# Nanobody changes against a Vitrella SKP1 POZ domain protein

A cysteine marks this site, set in a helix directly beside an aspartate, on a surface that mixes hydrophobic and acidic side chains. The target is an SKP1 component POZ domain-containing protein from Vitrella brassicaformis, possibly a single domain of it, and the binder is a nanobody (VHH).

Target sequence: MIKVQSADGELVEIPLEAARRSNVVKGILEGASDESQITLPIDAHLLNMVFHKYCGHYAGREIPVIKPPLQSTDHIGEVLLLEREVLGTADRQELYQVMKAADCLDLQSLLQLTYAAMACHIRFDQTGPAVALSKRSRLVKL

Starting nanobody: EVQLVESGGGVVQPGGSLRLSCVASRIPLRRLLMAWYRQTPGNQRDWLATIMRGFGTKYADSVKGRFTVSRDNAKNTVYLQMNSLRPEDTALYYCRDIRRQYWGQGTLVTVSS

Predicted complex (target, then binder):
């Protein structure tokens, strides 16, 4: 476990495996330190979503590659359901904040998921629920 | 393939200042996640600073307030401005893109009277 001080002043404990999925945190940890506390400019709620919810879902497992939504509509429902399962963001504002946190932390798999989910929300709003419902989940297979 | 070259090291007296340069080639600086490290003989590398996307630069506590990172995208260069130097700052200094497992030769800084 490593200790992270959030932007809003809370102490968040993160499993080392989860922390190493962030290139920013991994890079800090590659230096010698007697102290394991790291200060990050990210609120505690977002740190918990990133390192406990998202990384916890994939603890001890490989994170599958998520293809961006293309011209095909068969992936919209699969991506949105995956985001709900793995993150469960309350709204698009929270999804956007998680995407910014993933970018700040350089957590590439989460950035890919949040970017894909944002793109799917845009396409869903344009085309409606019938396009979003796909039973084939090739993005999450693995 | 990115290439990073550190320079600007030298000998300086305690309390002095020195500016290190890290010139990147082949990849625009804005596409790199740059960090600074230092190492003394026989010791593990110490992390010093990381340029974070959207949130400025995070510094190690040991150098906070004394060291400043800046960048010049036109010159594809990251700088480490070191002020109020102490003998314990004597080390080989490296810049690095944290997405890559590449370490250059570094640039030597010696703080001695």
């Amino acid at each position: 476990m490593i200790k992270v001080q959030s932007a809003d002043g809370e102490l968040v404990e993160i499993p080392l495996e989860a922390a190493r999925r962030s290139n920013v945190v991994k890079g800090i940890l590659e230096g010698a330190s007697d102290e394991s506390q790291i200060t990050l400019p990210i609120d505690a709620h977002l740190l918990n979503m990133v390192f406990h919810k998202y990384c916890g879902h994939y603890a001890g497992r490989e994170i599958p590659v998520i293809k961006p939504p293309l011209q095909s509509t068969d992936h919209i429902g699969e991506v949105l359901l995956l985001e709900r399962e793995v993150l469960g963001t309350a709204d698009r504002q929270e999804l956007y904040q998680v995407m910014k946190a993933a970018d700040c932390l350089d957590l590439q798999s989460l950035l890919q998921l949040t970017y894909a989910a944002m793109a799917c929300h845009i396409r869903f709003d344009q085309t409606g629920p019938a396009v979003a419902l796909s039973k084939r989940s090739r993005l999450v297979k693995l | 393939e990115v290439q990073l070259v550190e320079s600007g090291g030298g000998v300086v007296q305690p309390g002095g200042s020195l500016r290190l340069s890290c010139v990147a080639s082949r990849i625009p600086l804005r596409r790199l996640l740059m960090a600074w490290y230092r190492q003394t003989p026989g010791n593990q590398r110490d992390w010093l600073a990381t340029i974070m996307r959207g949130f400025g630069t995070k510094y190690a506590d040991s150098v906070k307030g004394r060291f400043t990172v800046s960048r010049d995208n036109a010159k594809n260069t990251v700088y480490l401005q070191m002020n109020s130097l102490r003998p314990e700052d004597t080390a080989l200094y490296y810049c690095r893109d944290i997405r890559r497992q590449y370490w250059g030769q570094g640039t030597l800084v010696t703080v001695s009277s």

All structures and outcomes here are computed from models of the interface, not measured. Numbering runs sequentially along each chain rather than by an antibody scheme. Each round changes the incumbent, the best nanobody so far.

## Round 1: K58D and R99K

K58D in CDR2 with R99K in CDR3 is predicted to weaken binding greatly. In the incumbent, Lys58 lies against target Ile28 and Thr39 and hydrogen-bonds to the Thr39 backbone, while Arg99 forms a salt bridge with target Asp106. The variant cannot be placed reliably, and neither change can be blamed alone.

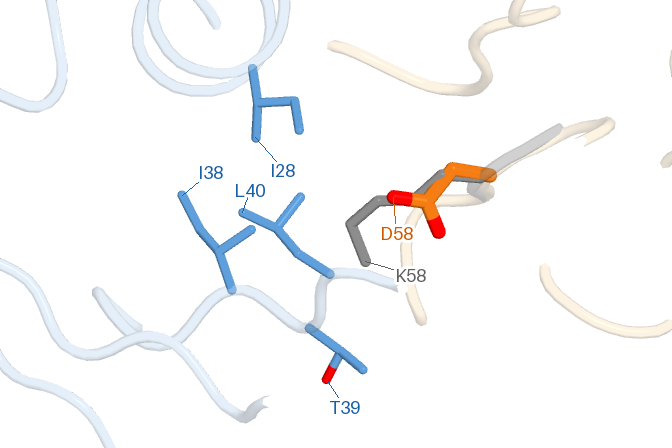
K58D is overlaid on the incumbent's pose near Ile28, Ile38, Thr39 and Leu40, with the old side chain gray, the new one orange and target residues blue. These views use one predicted model apiece and draw its polar contacts as dashes; only those that persist from model to model count as bonds in the text.

## Round 2: R96H

R96H in CDR3 scores below the incumbent. Arg96 forms a salt bridge with target Glu30, whereas His96 only grazes target Thr39 and the nanobody sits differently. Histidine, shorter and mostly neutral, probably cannot sustain that charge pairing.

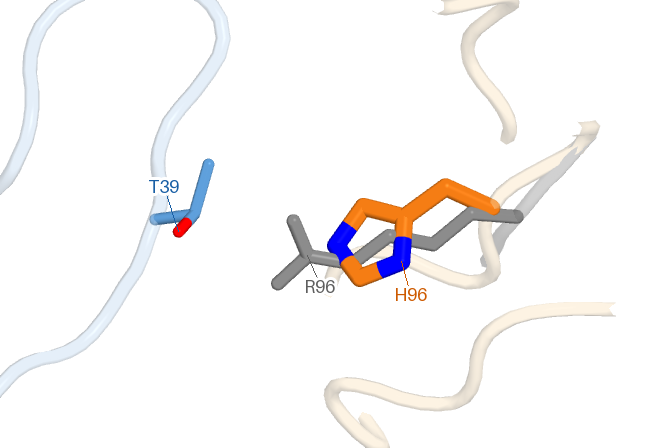
R96H appears near target Thr39, with the old binder overlaid on the new pose.

## Round 3: G56A

With G56A in CDR2, the nanobody is far less likely to bind, by the model. Gly56 has no persistent contact with the target, yet the variant finds no dependable placement. The contacts do not explain this result.

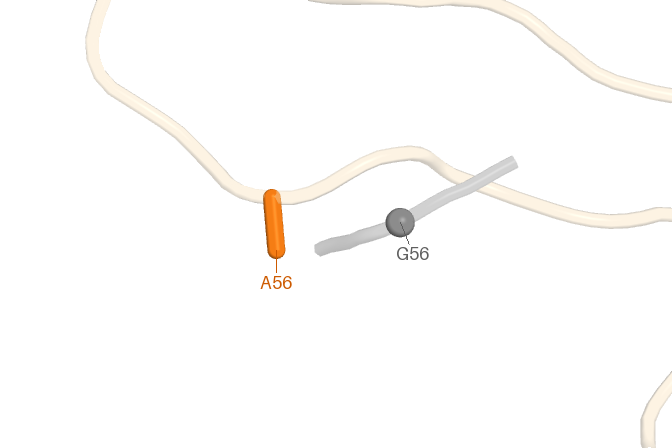
G56A is shown with no target residue close enough to draw.

## Round 4: R53S and R99K

Pairing R53S in CDR2 with R99K is expected to reduce affinity sharply. Binder Arg53 and Arg99 form salt bridges with target Asp103 and Asp106, respectively, and without them the complex is uncertain. Serine gives up length and charge, while lysine keeps the charge but lacks arginine's broad hydrogen-bonding group. Either loss could matter.

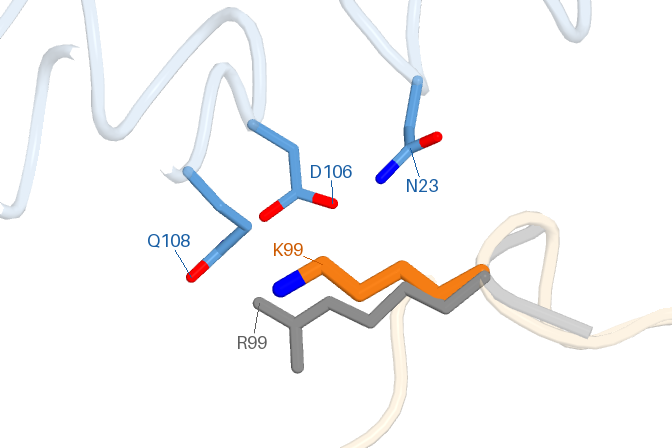
R99K is overlaid on the incumbent's pose beside target Asn23, Asp106 and Gln108.

## Round 5: L33V and I98L

L33V in CDR1 with I98L in CDR3 scores far below the incumbent. Binder Leu33 rests against target Asp106, and binder Ile98 against target Asn23 and Val24. Both replacements stay hydrophobic, yet no convincing arrangement emerges, which suggests that shape matters at one or both positions.

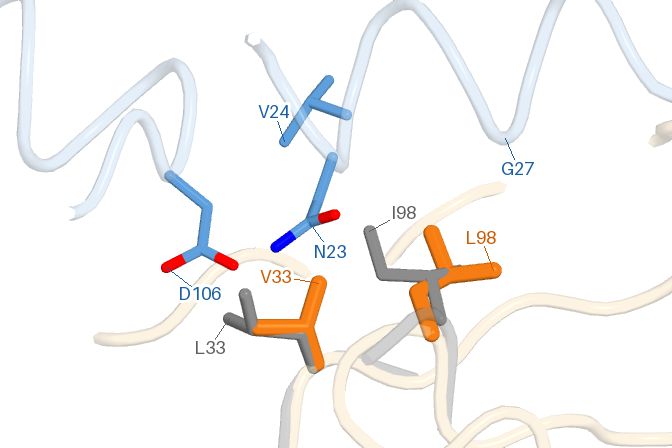
I98L and L33V are overlaid on the incumbent's pose near target Asn23, Val24, Gly27 and Asp106.

## Round 6: M52Y and R53Y

Together, M52Y and R53Y in CDR2 are predicted to weaken binding severely. Binder Met52 nestles against target Val24, Pro41 and Cys104, next to the salt bridge from binder Arg53 to target Asp103. Adjacent tyrosines may crowd this patch as well as removing a charge, but the variant's position is too uncertain to tell.

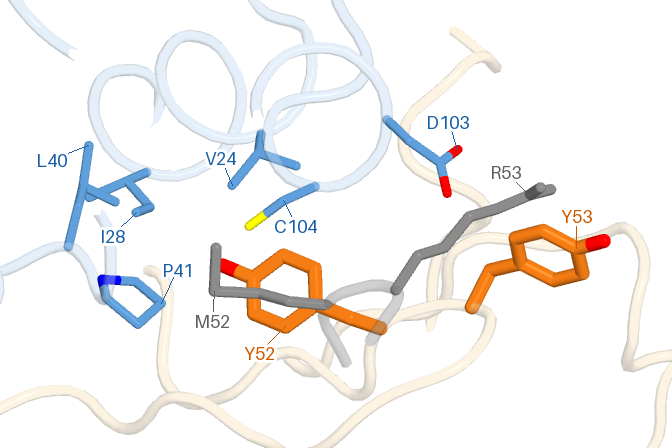
M52Y and R53Y are overlaid on the incumbent's pose among target Val24, Pro41, Asp103 and Cys104.

## Round 7: R53S

R53S alone is expected to reduce affinity greatly. Arg53 both touches target Asp103 and pairs with its charge, and the serine variant has no reliable fit. Serine may be too short to engage that carboxylate. This change is enough to produce a loss like that of round 4.

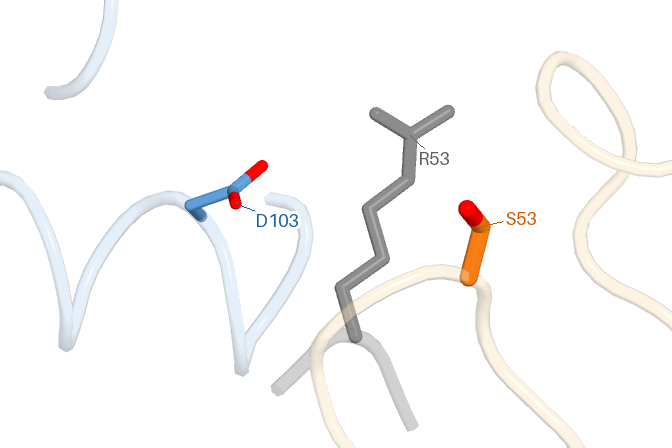
R53S is overlaid on the incumbent's pose beside target Asp103.

## Round 8: R53Q and R99V

R53Q with R99V leaves the nanobody much less likely to bind, by the model. Neither neutral side chain can keep the salt bridges to target Asp103 and Asp106, and valine cannot offer a hydrogen bond instead. The complex is unresolved, as is each change's share of the loss.

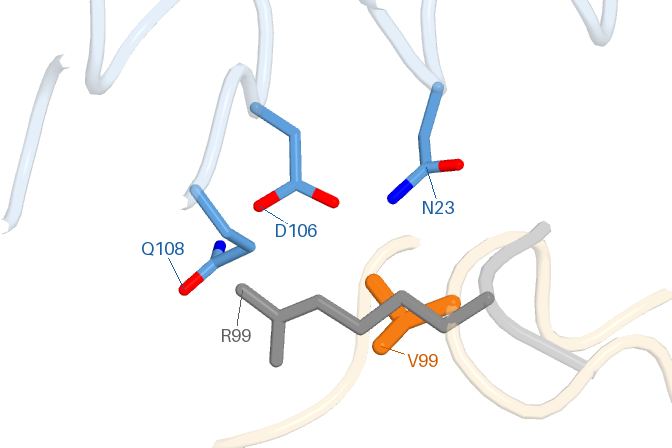
R99V is overlaid on the incumbent's pose near target Asn23, Asp106 and Gln108.

## Round 9: L33P and R99Y

The combination of L33P and R99Y scores far below the incumbent. Both original residues contact target Asp106, and the variant has no trustworthy placement. Proline may distort CDR1, while tyrosine removes the charge facing the aspartate.

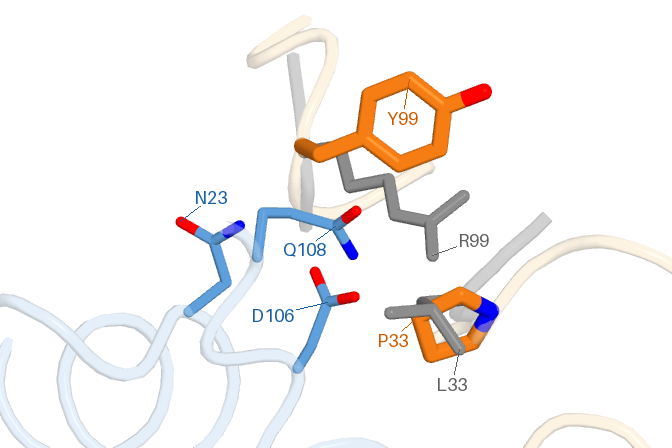
R99Y and L33P are overlaid on the incumbent's pose beside target Asn23, Asp106 and Gln108.

## Round 10: I98P and R99Y

I98P with R99Y is predicted to weaken binding drastically. These CDR3 neighbors normally span target Asn23, Val24 and Asp106, but here the model settles on no clear arrangement. A backbone constrained by proline, the missing salt bridge, or both could be responsible.

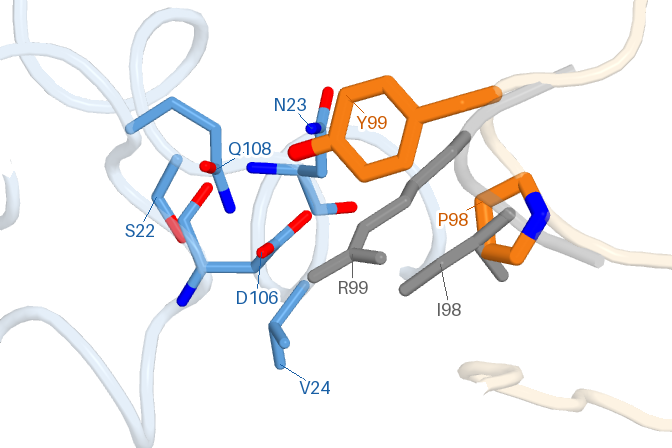
R99Y and I98P are overlaid on the incumbent's pose near target Asn23, Val24 and Asp106.

## Round 11: I98L

I98L alone is expected to enhance affinity and is carried forward. Leu98 keeps the contact with target Asn23 and trades Val24 for Gly27, while binder Leu33 now reaches target Asn23 and Val24. Moving the side-chain branch outward seems to let both leucines fit against this helical surface. The loss in round 5 therefore points to L33V, alone or in combination.

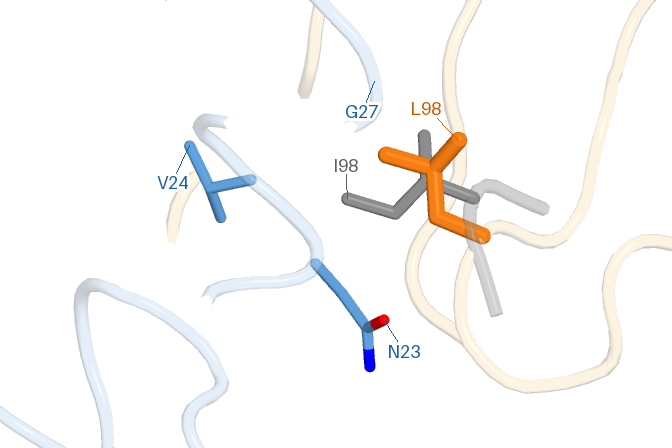
I98L is shown with target Asn23, Val24 and Gly27.

## Round 12: G56A and K58D

G56A with K58D scores below the new incumbent. Ala56, like glycine, makes no lasting target contact. Lys58 touches target Ile28 and hydrogen-bonds to the Thr39 backbone, whereas Asp58 only skims Ile28, Thr39 and Leu40. The shorter, acidic side chain plausibly contributes, although G56A also carries a cost alone in round 3.

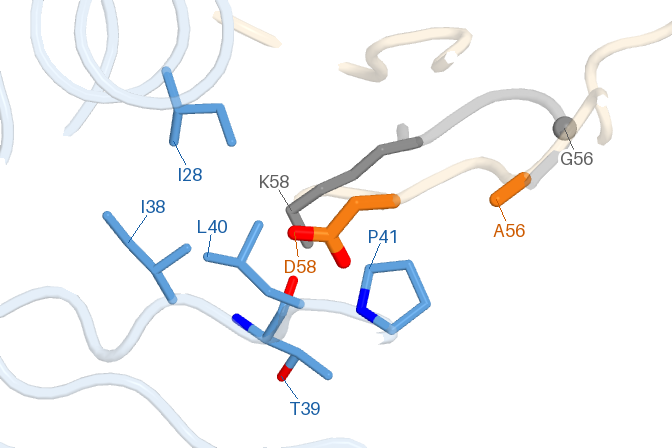
K58D and G56A are shown with target Ile28, Ile38, Thr39, Leu40 and Pro41.

## Round 13: R99E

By the model, R99E makes the nanobody far less likely to bind. The salt bridge to target Asp106 is no longer possible, and no credible complex emerges. Losing that attraction probably hurts, and repulsion between carboxylates may add to it.

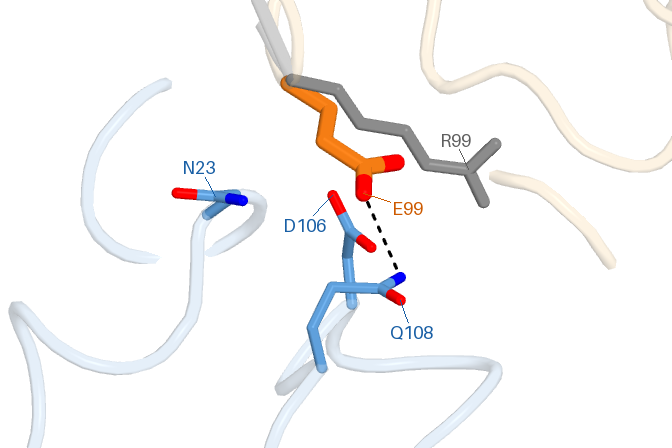
R99E is shown with target Asn23, Asp106 and Gln108.

## Round 14: G54N

G54N in CDR2 scores about level with the incumbent and is not kept. Gly54 has no regular target contact, and Asn54 merely brushes target Asp103. Binder Phe55 trades target Pro41 for Asp103, against which binder Arg53 no longer packs. A backbone hydrogen bond from binder Arg45 to target Ala32 replaces one from binder Trp47 to target Gly31. These shifts appear to cancel.

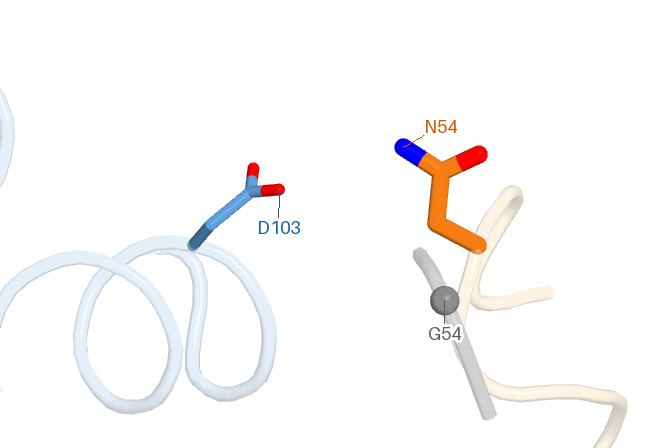
G54N is shown beside target Asp103.

## Round 15: L33I and R53N

L33I with R53N is predicted to strengthen binding, and both changes are carried forward. Asn53 stays against target Asp103, replacing the salt bridge with a hydrogen bond, so a well-placed neutral amide apparently can serve here. Ile33 keeps target Asp106 but releases Asn23 and Val24. The backbone bond again switches from binder Trp47 to Arg45, and binder Arg99 loses its packing against target Asp106 while retaining the salt bridge. Neither change can be credited alone.

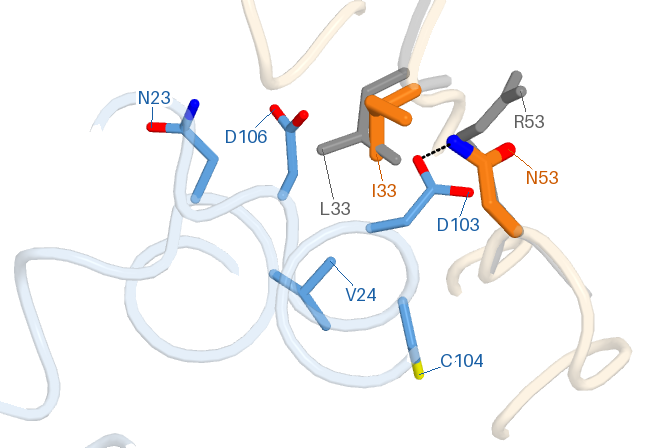
L33I and R53N are shown with target Asn23, Val24, Asp103, Cys104 and Asp106.

## Round 16: G56A and R99K

Adding G56A and R99K is expected to reduce affinity steeply. In the incumbent, Gly56 has no stable target partner and Arg99 pairs with target Asp106. The variant cannot be positioned with any certainty. Lysine may not reproduce arginine's geometry, but G56A could account for the loss by itself.

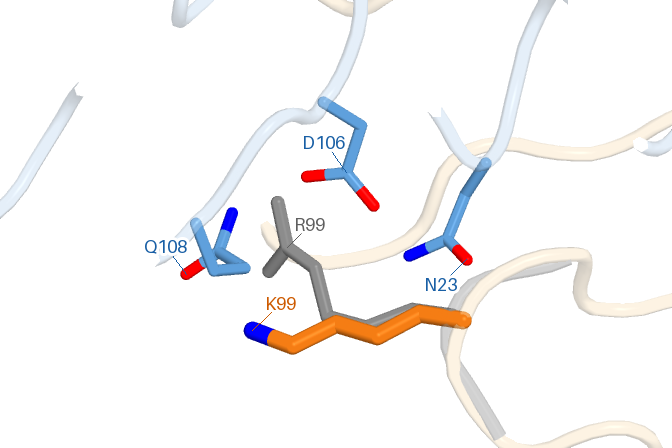
R99K is overlaid on the incumbent's pose near target Asn23, Asp106 and Gln108.

## Round 17: M52F

M52F is predicted to weaken binding. Phe52 keeps methionine's contacts with target Val24, Pro41 and Cys104 and adds Leu40, but other contacts shift. Binder Ile33 moves from target Asp106 to Val24, binder Thr50 loses Val24, and binder Trp47 engages target Gly31 as binder Arg45 loses its bond to target Ala32. The rigid ring may fit only at a cost to its neighbors.

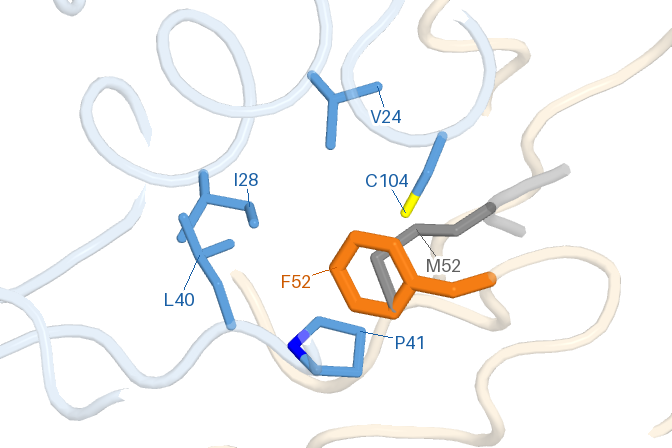
M52F is shown with target Val24, Ile28, Leu40, Pro41 and Cys104.

## The final design

The best design is that of round 15, which carries L33I, R53N and I98L and scores far above the start, with a confidently predicted interface.

Final nanobody: EVQLVESGGGVVQPGGSLRLSCVASRIPLRRLIMAWYRQTPGNQRDWLATIMNGFGTKYADSVKGRFTVSRDNAKNTVYLQMNSLRPEDTALYYCRDLRRQYWGQGTLVTVSS

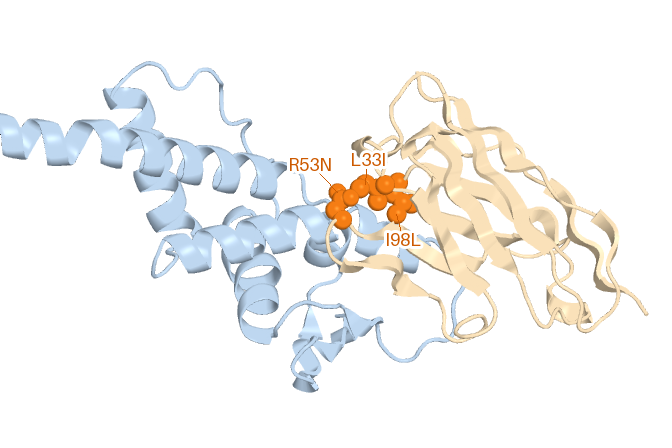
The final complex shows the target in pale blue and the binder in pale orange, with side chains that differ from the start as orange spheres.

## What this target wants

The predictions favor a partner for each of the target's Glu30, Asp103 and Asp106: binder Arg96 and Arg99 for salt bridges to Glu30 and Asp106, and a hydrogen-bond donor at binder position 53 that reaches Asp103, with Asn53 alongside Ile33 the best combination tried.

Hydrophobic shape also counts. The models favor flexible Met52 against target Val24, Pro41 and Cys104, and Leu98 against target Asn23 and Gly27. Binder Lys58 spans target Ile28 and the Thr39 backbone. Binder Tyr37, Arg45, Trp47, Thr50 and Phe55 add contacts, and binder Asp61 sits near the like-charged target Glu35, but none of these is varied.

Single changes argue against Phe52, Ser53, Ala56, His96 and Glu99 in the binder. Val33, Tyr52, Asp58, prolines at 33 or 98, Gln or Tyr at 53, and the other Arg99 replacements tried, even lysine, are disfavored only in pairs, so their individual costs remain uncertain.